# Design review: a minibinder against a DUF2383 protein

The target was a DUF2383 domain-containing protein from Eubacteriales, possibly a single domain of it. The binding site lay on its helices, where a largely nonpolar, methionine-rich surface included a few polar and charged residues.

Target sequence: MSERRNDQNHGDNDNQAVLNEIVRNTEMGKNSLDQLIDVTDDRQLKASLLAQQKEYRRINQQAHAAMAACGAQSQGQSTAAKLMAKMGIWTETLTDRSTRNLADMVIQGANQGVMDCEKARRDHPAASTGALGLLNELQQFEERTARQMREYL

Starting binder, 65 residues in three helices: MFFYKFFLKFLKKLPDNPSYLKLKKKILEQLEKVAGDDDDPDEDDIEKLEELYEALKKSIERAKQ

Predicted complex (target, then binder):
Amino acid sequence: MSERRNDQNHGDNDNQAVLNEIVRNTEMGKNSLDQLIDVTDDRQLKASLLAQQKEYRRINQQAHAAMAACGAQSQGQSTAAKLMAKMGIWTETLTDRSTRNLADMVIQGANQGVMDCEKARRDHPAASTGALGLLNELQQFEERTARQMREYL
Amino acid sequence: MFFYKFFLKFLKKLPDNPSYLKLKKKILEQLEKVAGDDDDPDEDDIEKLEELYEALKKSIERAKQ
């Protein structure tokens, strides 16, 4: 009984850590795409970014629902992270709003998101199959995003 | 830290004239407090970074008009 409880506590910690990473990752993606959508004049790019944002929202909502089912809540993106993202996007889009540059920014962000998913999986192997499955969905989505955005380069 | 590197790149490209040099130094110092801290950064440190950013933003927007 107590050993099983201890093992379940390690798995619960890993589960929450994975779900927290999914929430943070998808919030960053959703909010960053808001800024890029507002900046671009390219209707084809805008449609791509809107579709990507919808997928980030879907995964974000599933991660929040999974946390709520465990009686937990995620804080999401920190205030510092939100500010630094706002600063970075503003400065880069001030100097270059071309479709090529915006697509390049999305590719770099998606690649960072893939690396964050890899690290979360390696750091939290005891997470539930559901949490790891959602993490895999996020990673695969970000890999597809990076590939698809290359067409705008 | 999704787009943080773009802000650093922008700061490095700012001219080293007197108008930007002091502000650039303050922003770089404040960025290290906020971004380089493995612990949660202090709310006062975040607020100060935002103030410096808004000051930079206003300075650049005025120069472009």

All structures and binding outcomes here were computed, and none was measured.

At the start, the binder's N-terminal loop and helix 1 laid aromatic side chains against target residues including Met84, Gly88, Thr91 and Met105. Helix 2 touched target Met84, and helix 3 ran along the target from Thr79 to Trp90. Each variant was made from the current lead, the best design so far, and compared with it.

## E61D

E61D left predicted binding about the same and was not kept. Binder Glu61, in helix 3, had no stable target contact, so shortening it while keeping the charge plausibly mattered little, although the variant's placement was uncertain.

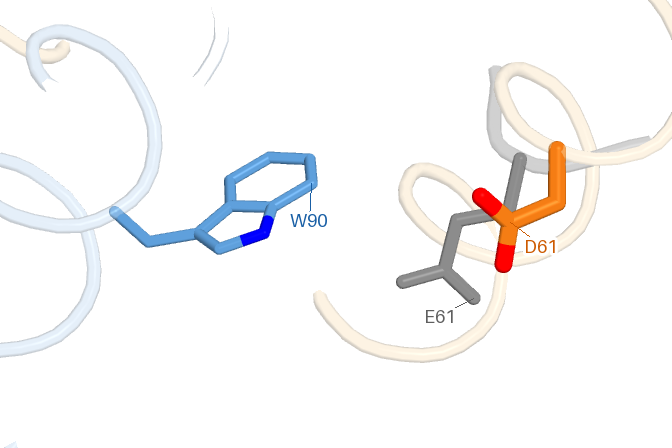
E61D with target Trp90, showing the old side chain in gray, the new one in orange and the target in blue. These views use one predicted model apiece and draw its polar contacts as dashes; the text goes by what most predictions agree on, which may be fewer bonds.

## F10L

F10L ranked lower and was dropped. In helix 1, binder Phe10 had rested against target Thr91 and Leu94. Leucine may have been too small to cover that patch, but no reliable model of the complex emerged to confirm this.

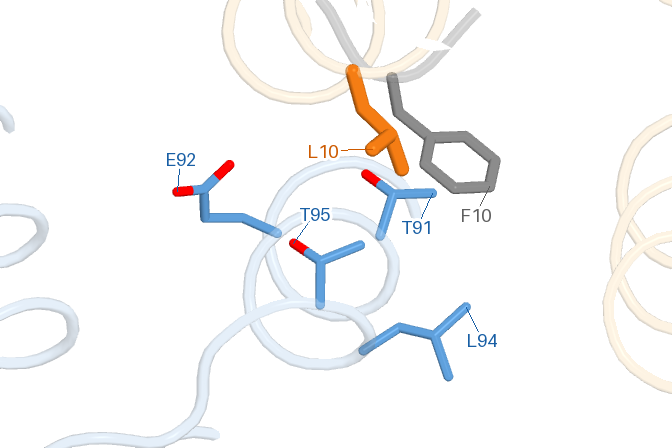
F10L beside target Thr91, Glu92, Leu94 and Thr95.

## K9A

With K9A, predicted binding was weaker, so the lysine stayed. Binder Lys9, in helix 1, had no persistent target partner in the starting design, and the variant could not be placed with confidence. The contacts did not explain the loss.

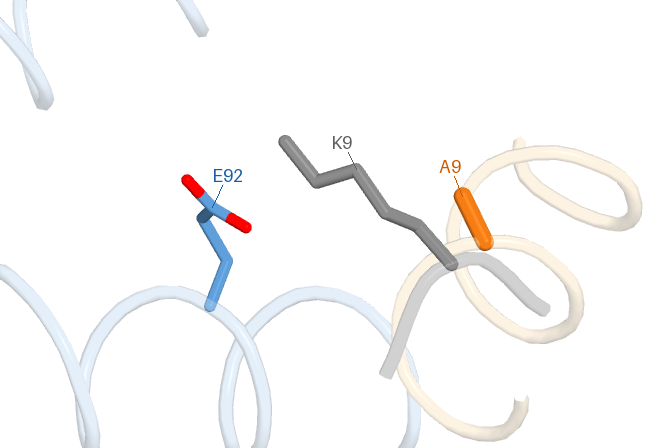
K9A overlaid on the earlier design's pose, with target Glu92.

## K5R

K5R ranked about level with the current lead and was not adopted. Binder Lys5, in helix 1, had hydrogen-bonded to target Gln108, whereas arginine only grazed it. That bond apparently contributed little.

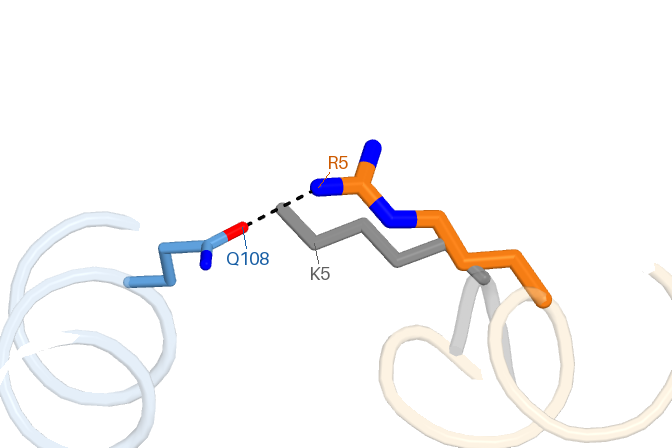
K5R beside target Gln108.

## Y4N

Y4N made no clear difference by the score and was left behind. Binder Tyr4, in helix 1, had lain against target Met84. Tolerance of a small polar replacement suggested that the ring was dispensable, though the new geometry was uncertain.

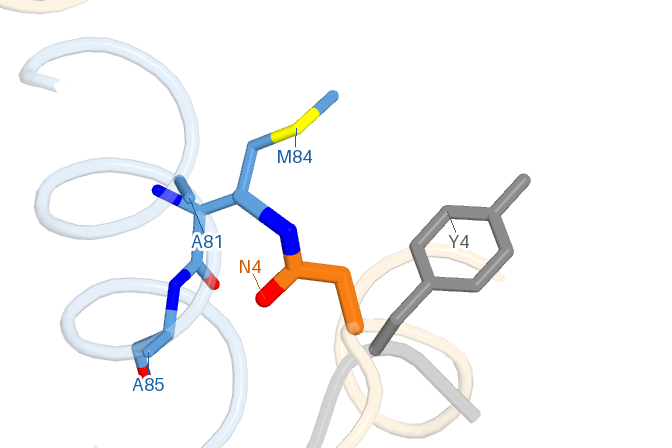
Y4N with target Ala81, Met84 and Ala85.

## F2R/F3R/K9H/I46R

The F2R/F3R/K9H/I46R variant was less likely to bind, by the model, and was discarded. Binder Phe2 and Phe3 had covered a patch including target Met28, Ile89 and Met105, while Ile46 in helix 3 met target Thr79 and Ala80. Three arginines probably suited these mostly nonpolar surfaces poorly, but no dependable pose emerged and no single edit could be blamed.

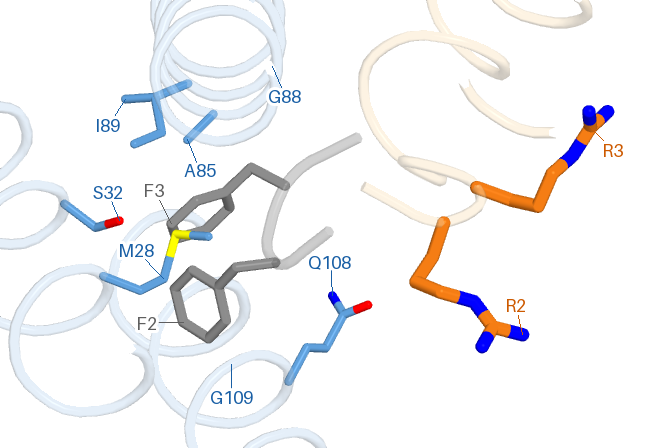
F2R and F3R overlaid on the earlier pose, with target residues including Met28, Ser32, Ile89 and Gly109.

## F6Y

F6Y gave stronger predicted binding and became the current lead. Like the phenylalanine before it, binder Tyr6 in helix 1 lay against target Gly88, Glu92 and Met105. Glycine leaves room for a flat ring, and the added hydroxyl may have suited the polar residues nearby. Elsewhere, binder Met1 and Val34 gained contact with target Met84, while binder Phe3 lost target Gly88.

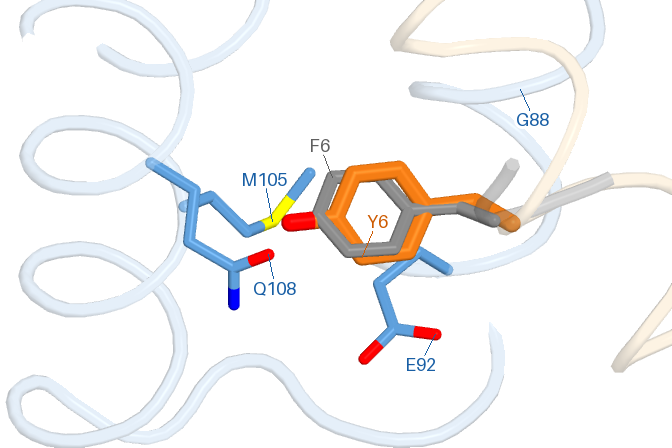
F6Y among target Gly88, Glu92, Met105 and Gln108.

## M1W/Y6K/I46F/Y53S

M1W/Y6K/I46F/Y53S ranked far lower and was rejected. It removed the binder's Tyr6 ring from target Gly88 and Met105, and its Tyr53 ring from target Met87 and Trp90. It also enlarged binder Met1 and Ile46, which had touched target Ala81 and Ala80 respectively. Lost packing or crowding could have been responsible, but the model gave no trustworthy arrangement.

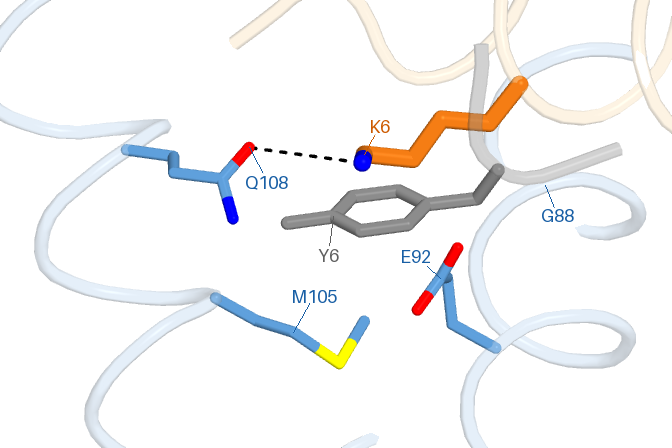
Y6K with target Gly88, Glu92, Met105 and Gln108.

## F2I/K9H/L31I/A35S

Predicted binding was far weaker for F2I/K9H/L31I/A35S, and the current lead stood. In that lead, binder Phe2 touched target Gln108, Gly109 and Gln112, and binder Lys9 formed a salt bridge with target Glu92. In helix 2, Ala35 met target Met84, which Leu31 only brushed. Losing the charge pair or setting a hydroxyl against methionine may have hurt, though the edits were not separated and the new pose was unresolved.

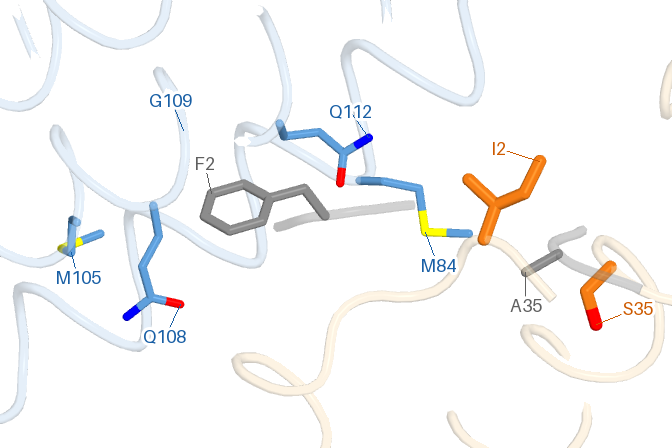
F2I and A35S overlaid on the earlier pose, with target Met84, Met105, Gln108, Gly109 and Gln112.

## F2I/F3Y/I46V

F2I/F3Y/I46V was superior by the score, and all three edits were carried forward. In the binder's loop, Ile2 retained only target Gln112. Binder Tyr3 kept target Met28 and Ile89, gave up Ser32 and Ala85, and gained both packing and a backbone hydrogen bond at target Met105. Binder Val46 touched target Thr79 as well as Ala80, while binder Val34 lost target Met84. The hydrogen bond, which a phenylalanine side chain cannot make, was a plausible contributor, but no variant isolated it.

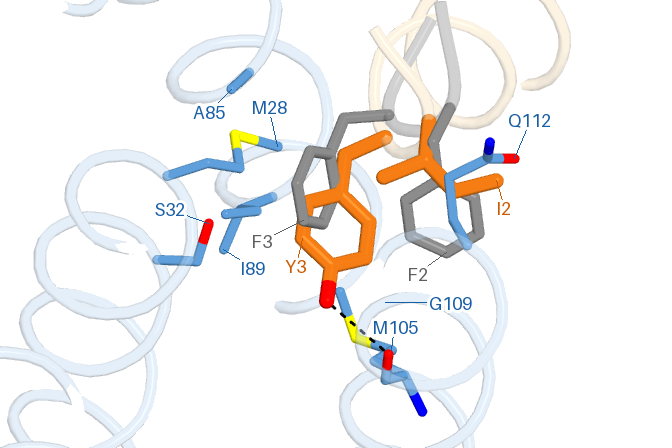
F2I and F3Y with target residues including Met28, Ile89, Met105 and Gln112.

## Y53F/S59L

Y53F/S59L ranked far higher and took over as the current lead. In helix 3, binder Phe53 sat against target Met87 and Trp90 just as tyrosine had, and position 59 had no lasting target contact before or after. The contacts therefore left the gain unexplained. Removing the hydroxyl may have suited the nonpolar patch, or leucine may have stabilized the binder's helix.

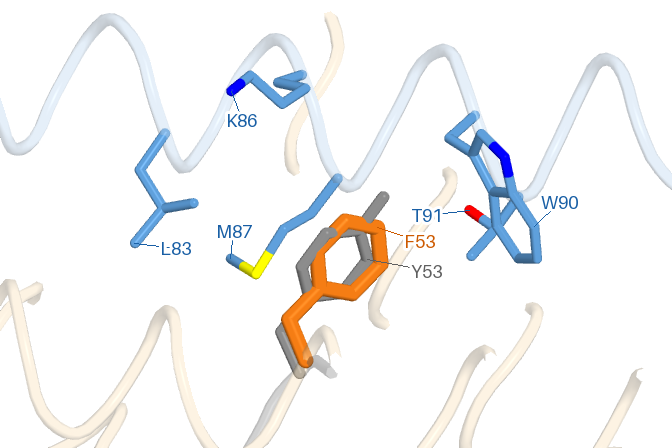
Y53F with target Leu83, Lys86, Met87, Trp90 and Thr91.

## L49Y

L49Y made predicted binding far weaker and was not kept. At this helix 3 position, both leucine and tyrosine contacted target Leu83 and Met87, while binder Met1 shifted from target Met84 to Met28. The larger, more polar side chain probably fitted this hydrophobic spot poorly and may have altered how the binder sat.

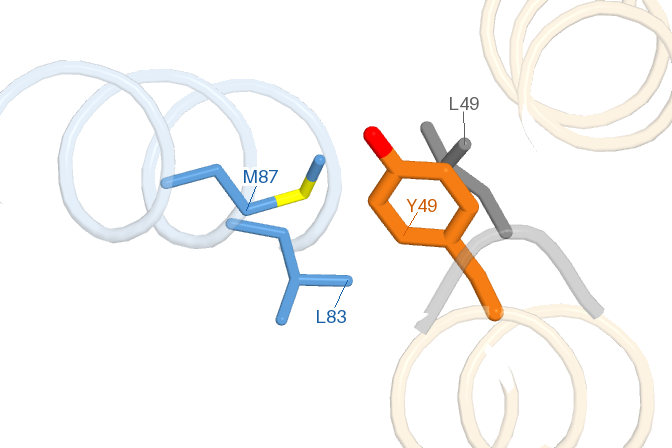
L49Y against target Leu83 and Met87.

## K64A

The ranking was essentially unchanged by K64A, which was not retained. Binder Lys64, near the end of helix 3, had only skimmed target Leu94, and alanine made no consistent contact. The position appeared peripheral.

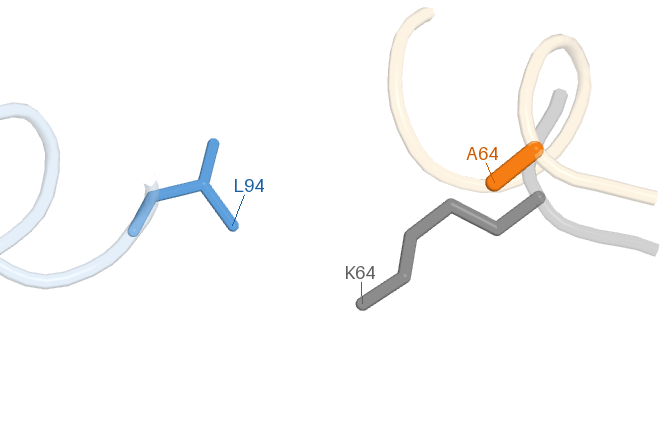
K64A with target Leu94.

## K5H/A35V/G36K/E50N

By the model, K5H/A35V/G36K/E50N was more likely to bind, and it became the current lead. Binder His5 preserved the hydrogen bond to target Gln108. In helix 2, Val35 touched target Met84 more lightly than alanine had, and position 36 stayed off the interface. Binder Asn50 kept target Leu83 but lost the glutamate's salt bridge to target Lys86.

Elsewhere, binder Ile2, Val34 and Phe53 gained target Gly109, Met84 and Lys86 respectively, while binder Tyr3 lost target Met28. This repacking may have outweighed the lost charge pair, but no individual edit could be credited.

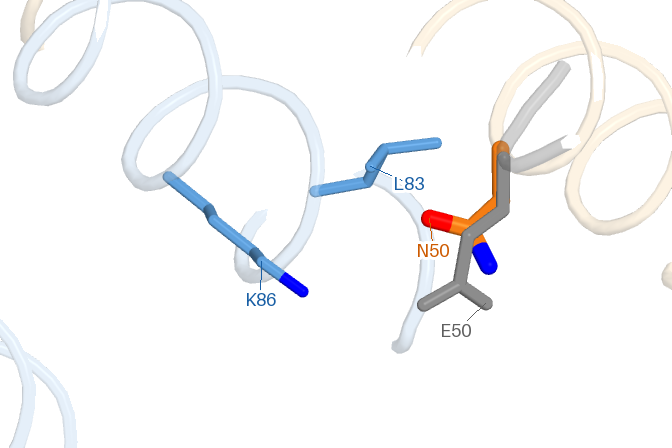
E50N beside target Leu83 and Lys86.

## Y6T/V46Q

Y6T/V46Q was far inferior by the score and was set aside. Binder Tyr6 had by now added a hydrogen bond to target Gln108, whereas threonine made only glancing contact with target Gly88, Thr91 and Glu92. Binder Gln46 kept target Thr79 but lost Ala80, and binder Ile2 lost target Met28, Gly109 and Gln112. New contacts from binder Phe10 to target Trp90 and from binder Asn50 to target Lys86 apparently did not compensate. Loss of the ring was a likely cause, although V46Q may have contributed.

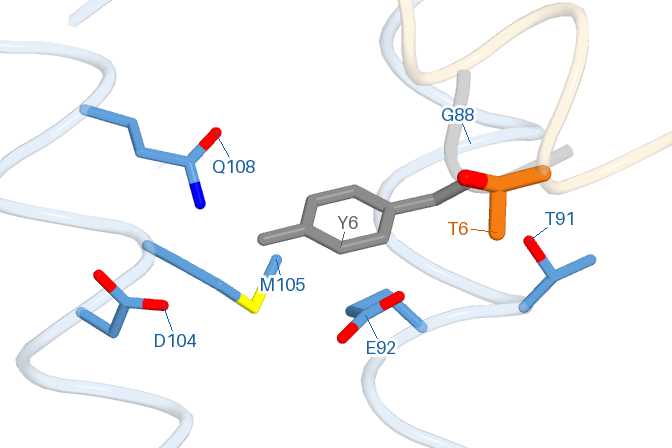
Y6T with target residues including Gly88, Glu92, Met105 and Gln108.

## I2L/Y4W/Y6N/L49Y

I2L/Y4W/Y6N/L49Y ranked far below the current lead and went no further. It replaced the binder's Tyr6 ring with a short amide and repeated L49Y, already costly alone. Either could have accounted for the drop. Without a reliable pose, the effects of binder Leu2 on the contact with target Gln112, and of binder Trp4 on target Met84, remained unknown.

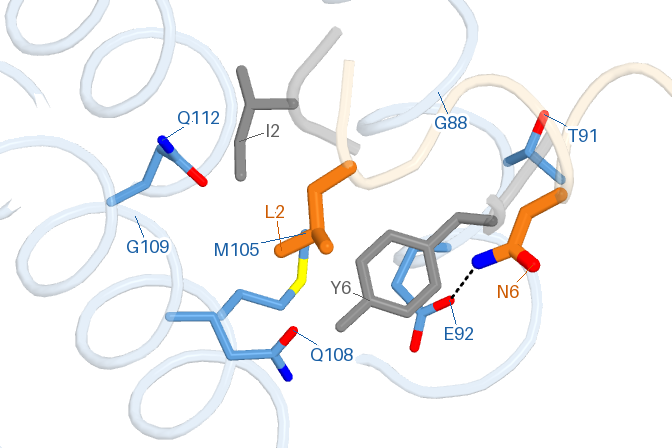
Y6N and I2L with target residues including Gly88, Glu92, Met105 and Gln112.

## Y3S/Y6W/V46I/K57F

For Y3S/Y6W/V46I/K57F, predicted binding was far weaker, and the edits were discarded. Both binder tyrosines had combined packing with hydrogen bonds, Tyr3 to the backbone of target Met105 and Tyr6 to target Gln108. Serine may have been too short and tryptophan too bulky to replace them. The other edits altered binder residues facing target Ala80 and Trp90, and the uncertain placement left the cause open.

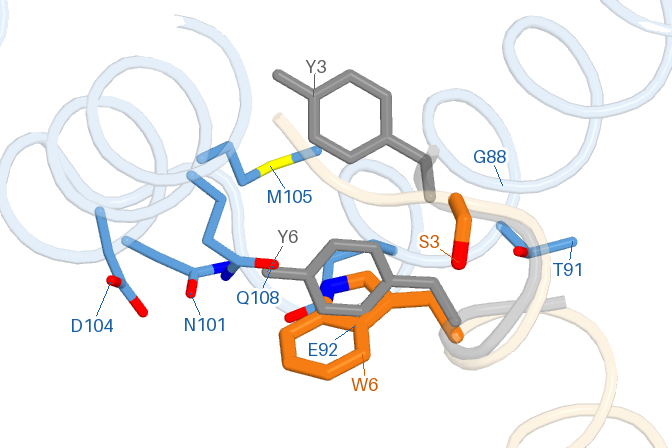
Y3S and Y6W overlaid on the earlier pose, with target residues including Gly88, Glu92, Met105 and Gln108.

## The final design: F2I/F3Y/K5H/F6Y/A35V/G36K/I46V/E50N/Y53F/S59L

The best design overall was the lead established by K5H/A35V/G36K/E50N. It ranked far higher than the start, and its interface was predicted with confidence.

Final sequence: MIYYHYFLKFLKKLPDNPSYLKLKKKILEQLEKVVKDDDDPDEDDVEKLNELFEALKKLIERAKQ

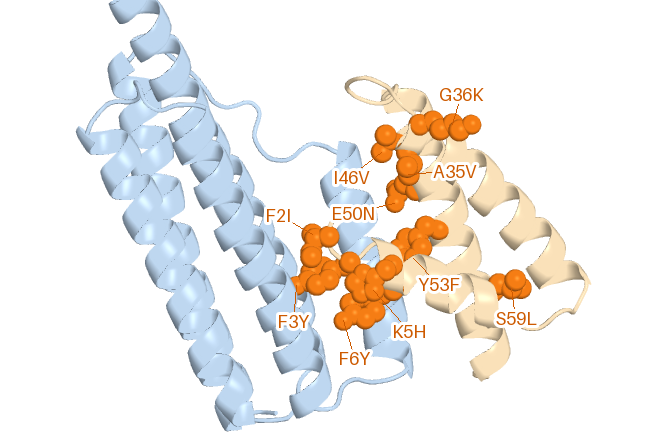
The final complex, with the target in pale blue, the binder in pale orange and side chains that differ from the start as orange spheres.

## What this target wants from a binder

The predictions favored aromatic rings over the target surface around Gly88 and Met105, with binder Tyr3 and Tyr6 each also supplying a hydrogen bond. The evidence was clearest at position 6, where tyrosine alone outranked phenylalanine. Binder Phe7 and Phe10 extended the cover to target Met87, Thr91 and Leu94, and position 10 preferred phenylalanine to leucine. Binder Lys9, eventually paired with target Glu92, appeared worth keeping.

Along helix 3, the favored design set a compact Val46 against target Thr79 and Ala80, Leu49 against target Leu83 and Met87, and Phe53 against target Met87 and Trp90. Binder Phe53 and Leu59 were supported only as a pair. Binder positions 4, 5, 61 and 64 tolerated the single edits tried, and the salt bridge from position 50 appeared dispensable.

The predictions argued against tyrosine at binder position 49. Less directly, through combined edits, they also argued against replacing Tyr6, shrinking the rings at 3 or 53 to serine, and putting charged or strongly polar side chains at 2, 3 or 46.